# Mutations in a minibinder against an IclR family transcriptional regulator

Target sequence: MTVPKARGPQPPRTTRGSKAAGKAAVKATPRDGKSSVQSLAKAFRLLEAIAANDADLTLSELAGAAALDPGTTHRMLNTLVDLGYVARAEGKRFTLTLKVLDLGFRAIGRRDIRTLARPLLRTLVGEVSEAANLGVLDGSDVLYVERIRAGMTRLGVDIRVGTLIPAANSVIGWAILAFLPPADITRILALPSRQRDFHTIGQPADLGKRLAAVRKQGYALGGSLVSNDMIALAAPVLDRDGFPVAAISVAAPSMRMTADELRDRALEPLRKTARLIASGLEASGGTVG

Starting binder sequence: MESLEELNEELREKIDELAELFEEYNEEREAYKSSGKKDPKTQKKLMRVSLKTLRAIFEIFEQMDEIEDKIEEEEEEEEESS

The target was an IclR family transcriptional regulator from Alphaproteobacteria. The 82-residue binder lay with its two helices across a largely helical site. Helix 1 ran past target Pro119, Leu120, Gly280 and Ala283. Helix 2 covered a hydrophobic patch including target Leu96, Leu98, Val100 and Leu101, then continued toward target Arg118 and Met152.

All structures and binding effects described here were predicted computationally, not measured. Each mutant was made from, and compared with, the current lead, meaning the best design up to that point. Residues belong to the binder unless identified as the target's.

## Isoleucine in place of Ser50

Isoleucine in place of Ser50 was predicted to strengthen binding. The serine, on helix 2, had only grazed target Gly104 and Ile108, whereas isoleucine packed against target Leu101 and Gly104. Glycine leaves room on a helix surface, and a branched nonpolar side chain probably filled it better than a small hydroxyl-bearing one. Although Asn26 lost a hydrogen bond to the backbone of target Ser279, this mutant became the current lead.

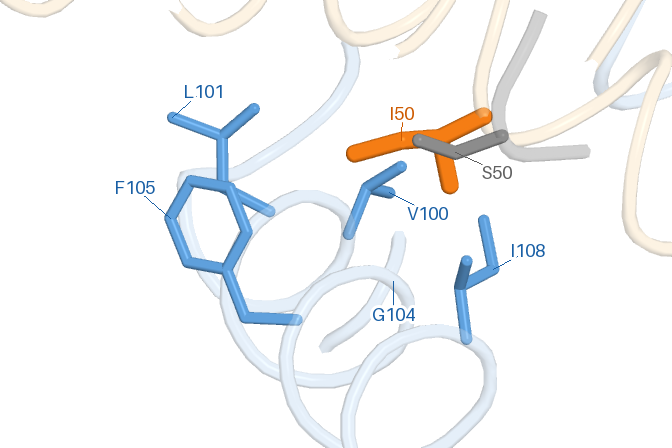
Isoleucine (orange) in place of Ser50 (gray), with target Val100, Leu101, Gly104, Phe105 and Ile108 in blue. Only one of the repeated predictions is pictured each time, with dashes for its possible hydrogen bonds; the discussion ignores those that don't recur across predictions.

## Tryptophan in place of Phe58

With tryptophan in place of Phe58, the current lead was expected to remain the better binder. Phenylalanine on helix 2 had rested against target Leu40, but the larger indole found no stable partner. Gln43 gained contact with target Leu98, while Leu54 lost contact with target Phe44. The lost packing may have outweighed the gain, and the mutation was dropped.

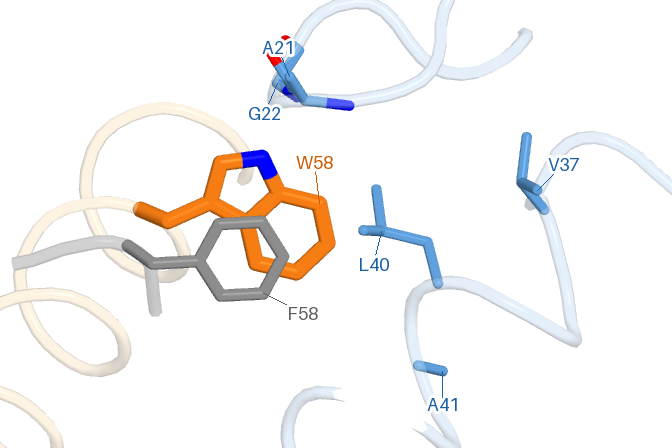
Tryptophan in place of Phe58, with target Val37, Leu40 and Ala41.

## Glutamine in place of Met47

Where glutamine stood in place of Met47, predicted affinity slipped. Methionine on helix 2 had nestled among target Leu96, Leu98, Val100 and Leu101. Glutamine gave up target Leu98 and hydrogen-bonded to the backbone of target Thr97. Elsewhere, Gln43 met target Leu98 and Phe61 met target Arg111, but Tyr32 left target Phe105. The hydrogen bond probably did not repay the cost of burying an amide among hydrocarbons. Met47 was retained.

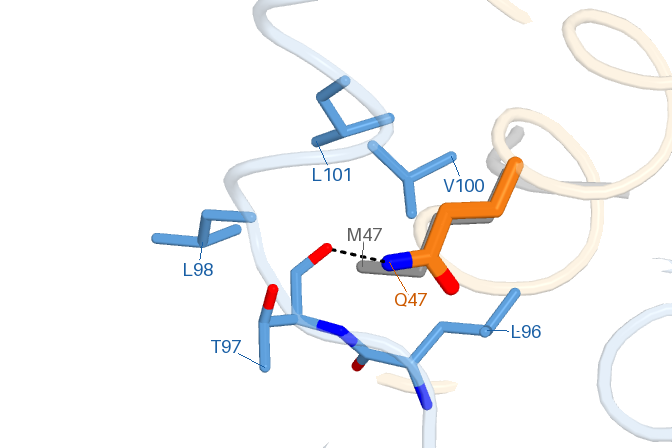
Glutamine in place of Met47, with target Leu96, Thr97, Leu98, Val100 and Leu101.

## Tyrosine in place of Phe58

Tyrosine in place of Phe58 was predicted to weaken binding greatly. Phenylalanine had contacted target Leu40, but the mutant could not be placed reliably on the target and was discarded. An added hydroxyl might be unwelcome beside leucine, although no contacts were available to explain so large an effect.

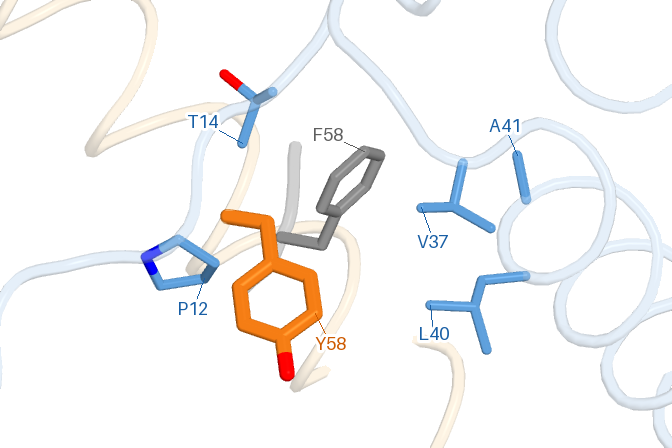
Tyrosine in place of Phe58, with target Val37, Leu40 and Ala41.

## Histidine in place of Ile50

With histidine in place of Ile50, the current lead was expected to be by far the better binder. Isoleucine had fitted against target Leu101 and Gly104, whereas the mutant yielded no dependable model of the complex. A rigid, polar ring plausibly suited this nonpolar spot poorly, and Ile50 stayed.

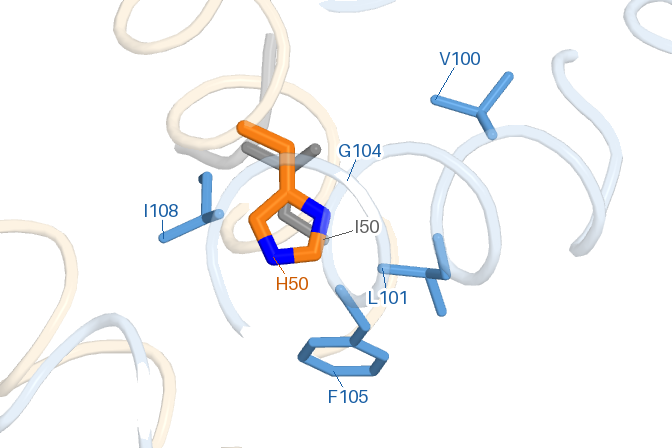
Histidine in place of Ile50, with target Leu101, Gly104 and Phe105.

## Tyrosine in place of Phe22 and glutamine in place of Met47

Where tyrosine in place of Phe22 accompanied glutamine in place of Met47, predicted affinity was roughly preserved. On helix 1, tyrosine kept the ring's contacts with target Gly280 and Ala283, lost target Leu116 and hydrogen-bonded to target Arg111. Gln47 again exchanged target Leu98 for the backbone of target Thr97, and Tyr32 lost target Phe105. Because Gln47 alone had been unfavorable in this lead, Tyr22 apparently compensated. Neither mutation was kept.

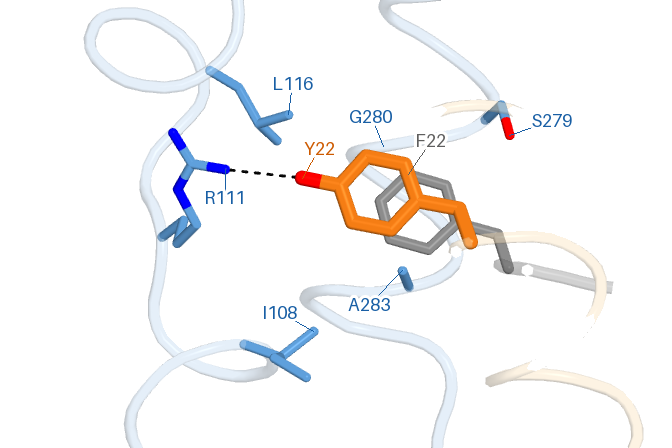
Tyrosine in place of Phe22, with target Arg111, Leu116, Gly280 and Ala283.

## Serine in place of Asn26

Serine in place of Asn26 was predicted to leave binding essentially unchanged. Asparagine on helix 1 had leaned on target Glu282, while the shorter serine only brushed target Ala283. This suggested that the amide contributed little, and the current lead stood.

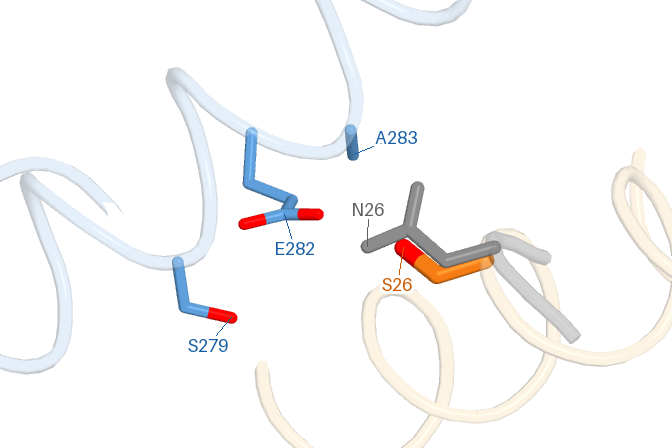
Serine in place of Asn26, with target Ser279, Glu282 and Ala283.

## Threonine in place of Ile15 and aspartate in place of Glu68

With threonine in place of Ile15 and aspartate in place of Glu68, the mutant was predicted to outperform the current lead. On helix 1, threonine preserved packing against target Pro119 and Leu120 and added a hydrogen bond to target Thr123. On helix 2, the shorter aspartate scarcely reached target Arg118, with which glutamate had formed a salt bridge. Arg12 also came near the like-charged target Lys272. The hydrogen bond may have helped, but neither mutation was tested alone. Both were carried forward.

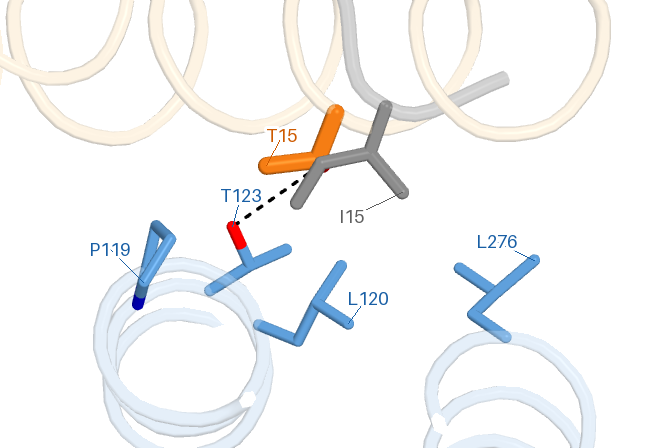
Threonine in place of Ile15, with target Pro119, Leu120 and Thr123.

## Tryptophan in place of Phe58, in the Thr15 and Asp68 background

Where tryptophan stood in place of Phe58 in this lead, computed affinity was about the same. Contact with target Leu40 again disappeared, but the binder shifted and Tyr25 met target Phe105, possibly offsetting the loss. The mutation was not adopted.

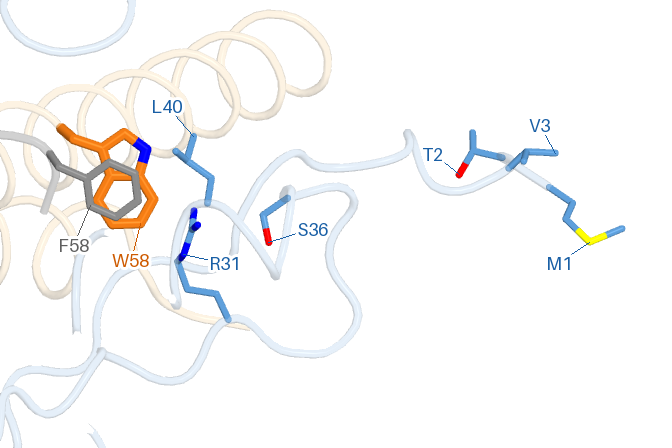
Tryptophan in place of Phe58, with target Arg31, Ser36 and Leu40.

## Glutamine in place of Leu18

Glutamine in place of Leu18 was predicted to weaken binding. Leucine on helix 1 had made no persistent target contact. Glutamine lightly touched target Leu120 and Leu276, with the binder sitting differently on the target. The rearrangement may have mattered more than these faint contacts, and the mutant was set aside.

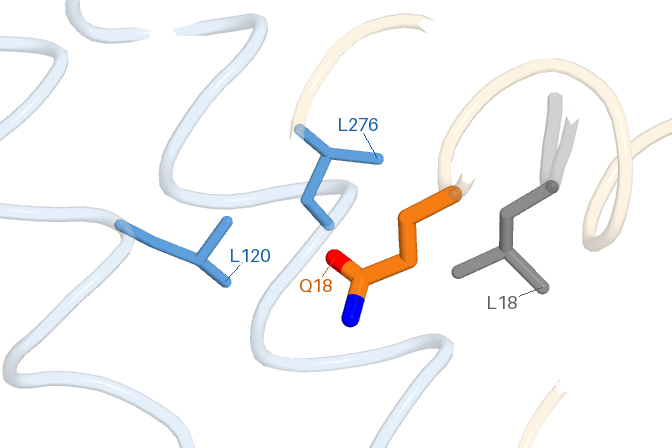
Glutamine in place of Leu18, with the earlier binder overlaid on the new pose beside target Leu120 and Leu276.

## Isoleucine in place of Asn26

With isoleucine in place of Asn26, the mutant was expected to bind better than the current lead. In that lead, asparagine had packed against target Glu282 and Ala283 and hydrogen-bonded to the latter's backbone. Isoleucine kept the packing without the bond, while Leu54 lost target Ile108. Together with the neutral serine result, this suggested that nonpolar coverage was worth more here than hydrogen bonding. Ile26 was carried forward.

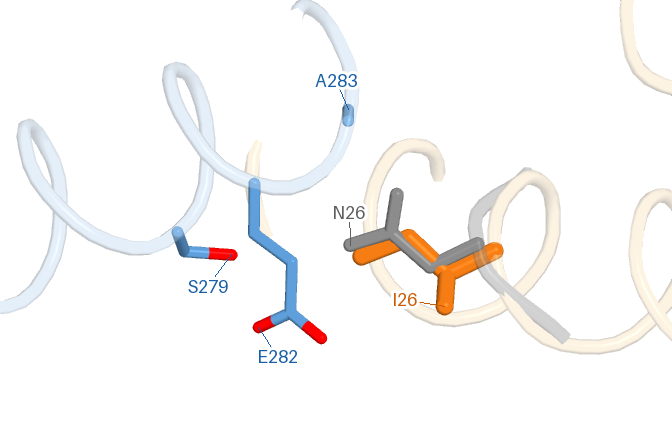
Isoleucine in place of Asn26, with target Ser279, Glu282 and Ala283.

## Glutamine in place of Leu18, in the Ile26 background

Where glutamine stood in place of Leu18 in this lead, predicted affinity climbed. Leucine had again lacked a stable target partner, and glutamine only skimmed target Arg111. Elsewhere, Lys44 gained a hydrogen bond to the backbone of target Ile50, and Leu54 recovered target Ile108. The benefit therefore seemed indirect and, given the earlier loss, dependent on the surrounding design. This mutant became the current lead.

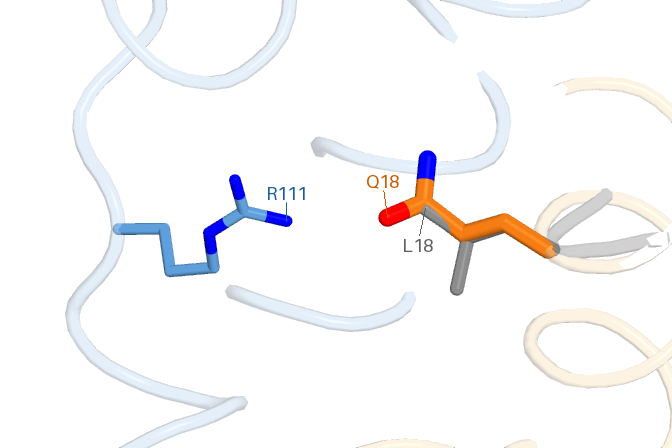
Glutamine in place of Leu18, with target Arg111.

## Isoleucine in place of Gln43 and glutamine in place of Met47

Isoleucine in place of Gln43, together with glutamine in place of Met47, was predicted to leave binding about unchanged. Gln43 on helix 2 had hardly reached target Leu98 and Leu101. Isoleucine packed against target Leu98, the residue that Gln47 relinquished while bonding to the backbone of target Thr97. Phe61 also met target Thr115. One nonpolar contact may have replaced another, and neither mutation was retained.

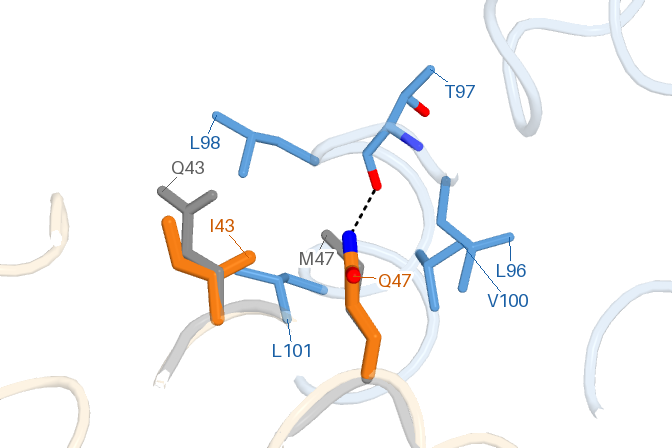
Isoleucine in place of Gln43 and glutamine in place of Met47, with target Leu96, Thr97, Leu98 and Leu101.

## Lysine in place of Glu5

With lysine in place of Glu5, the mutant was expected to roughly match the current lead. Neither side chain, near the start of helix 1, engaged the target consistently, which probably explained why reversing the charge mattered little. Glu5 stayed.

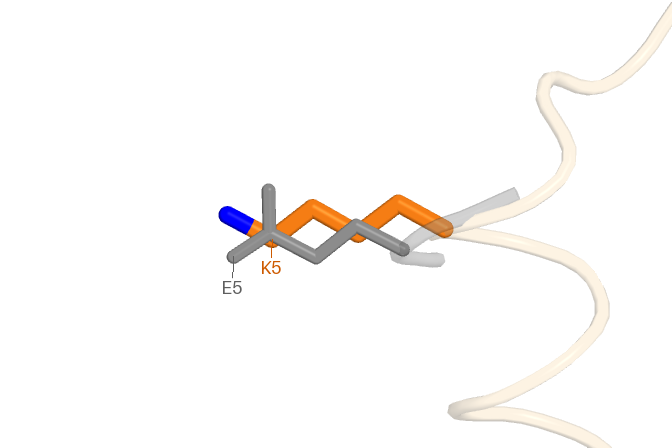
Lysine in place of Glu5, with no target residue near enough to be drawn.

## Glutamine in place of Met47, in the Gln18 and Ile26 background

Where glutamine alone stood in place of Met47, predicted affinity fell sharply. Methionine had contacted target Leu96, Leu98, Val100 and Leu101, whereas the mutant had no reliable placement and was rejected. The result supported a preference for nonpolar packing here and implied that Ile43 had compensated in the paired mutant.

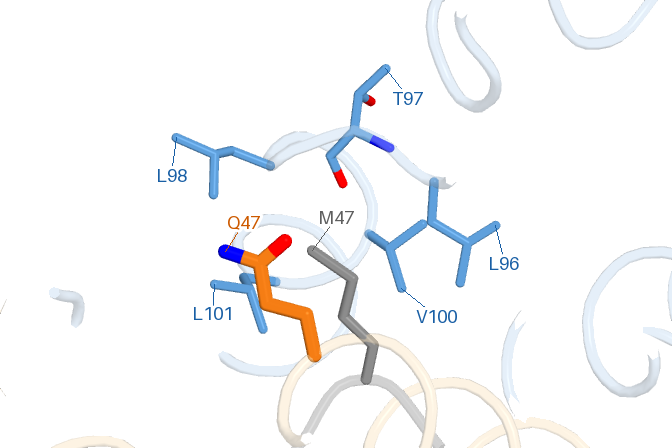
Glutamine in place of Met47, overlaid on the earlier design's pose with target Leu96, Leu98, Val100 and Leu101.

## Tryptophan in place of Phe58, in the Gln18 and Ile26 background

Tryptophan in place of Phe58 was predicted to leave binding much as it was. Phenylalanine now only grazed target Gln10, and tryptophan made no lasting contact as the binder shifted. There was apparently little packing to lose, and Phe58 was kept.

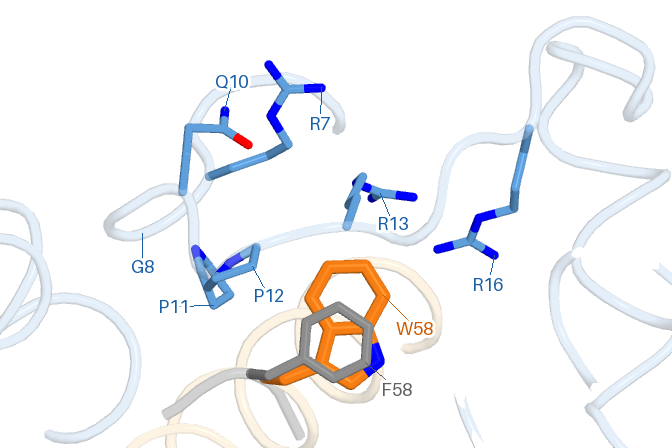
Tryptophan in place of Phe58, with target Gln10, Pro11, Pro12 and Arg13.

## The final design

Best binder sequence overall: MESLEELNEELREKTDEQAELFEEYIEEREAYKSSGKKDPKTQKKLMRVILKTLRAIFEIFEQMDEIDDKIEEEEEEEEESS

This design carried Thr15, Gln18, Ile26, Ile50 and Asp68. It was predicted to bind far better than the starting design, and its interface was modelled with confidence. In that model, Asp68 formed a salt bridge with target Arg118 and Thr15 lacked its hydrogen bond to target Thr123, so the reason for that pair's benefit remained uncertain.

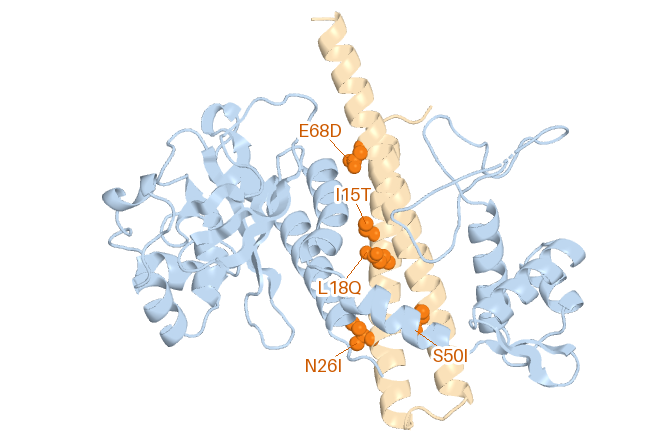
The final complex, with the target in pale blue, the binder in pale orange and the mutated side chains as orange spheres.

## What the target wants from a binder

The predictions favored nonpolar side chains at three positions: methionine at 47 among target Leu96, Leu98, Val100 and Leu101, isoleucine at 50 over target Gly104, and isoleucine at 26 against target Glu282 and Ala283. An aromatic ring at 22 covered target Gly280. Thr15 and Asp68 were favored as a pair, and Gln18 only once Ile26 was present.

Several unmutated positions also carried the modelled interface. Tyr32, Leu46, Leu51, Leu54 and Met64 supplied hydrophobic packing, while Asp16, Lys44, Arg55 and Glu75 formed salt bridges with target Lys272, Asp56, Glu48 and Arg149, respectively.

The predictions disfavored serine or histidine at 50, tyrosine at 58 and uncompensated glutamine at 47, and tryptophan at 58 never helped. On the target's hydrophobic patch, they favored keeping nonpolar packing over trading it for a hydrogen bond.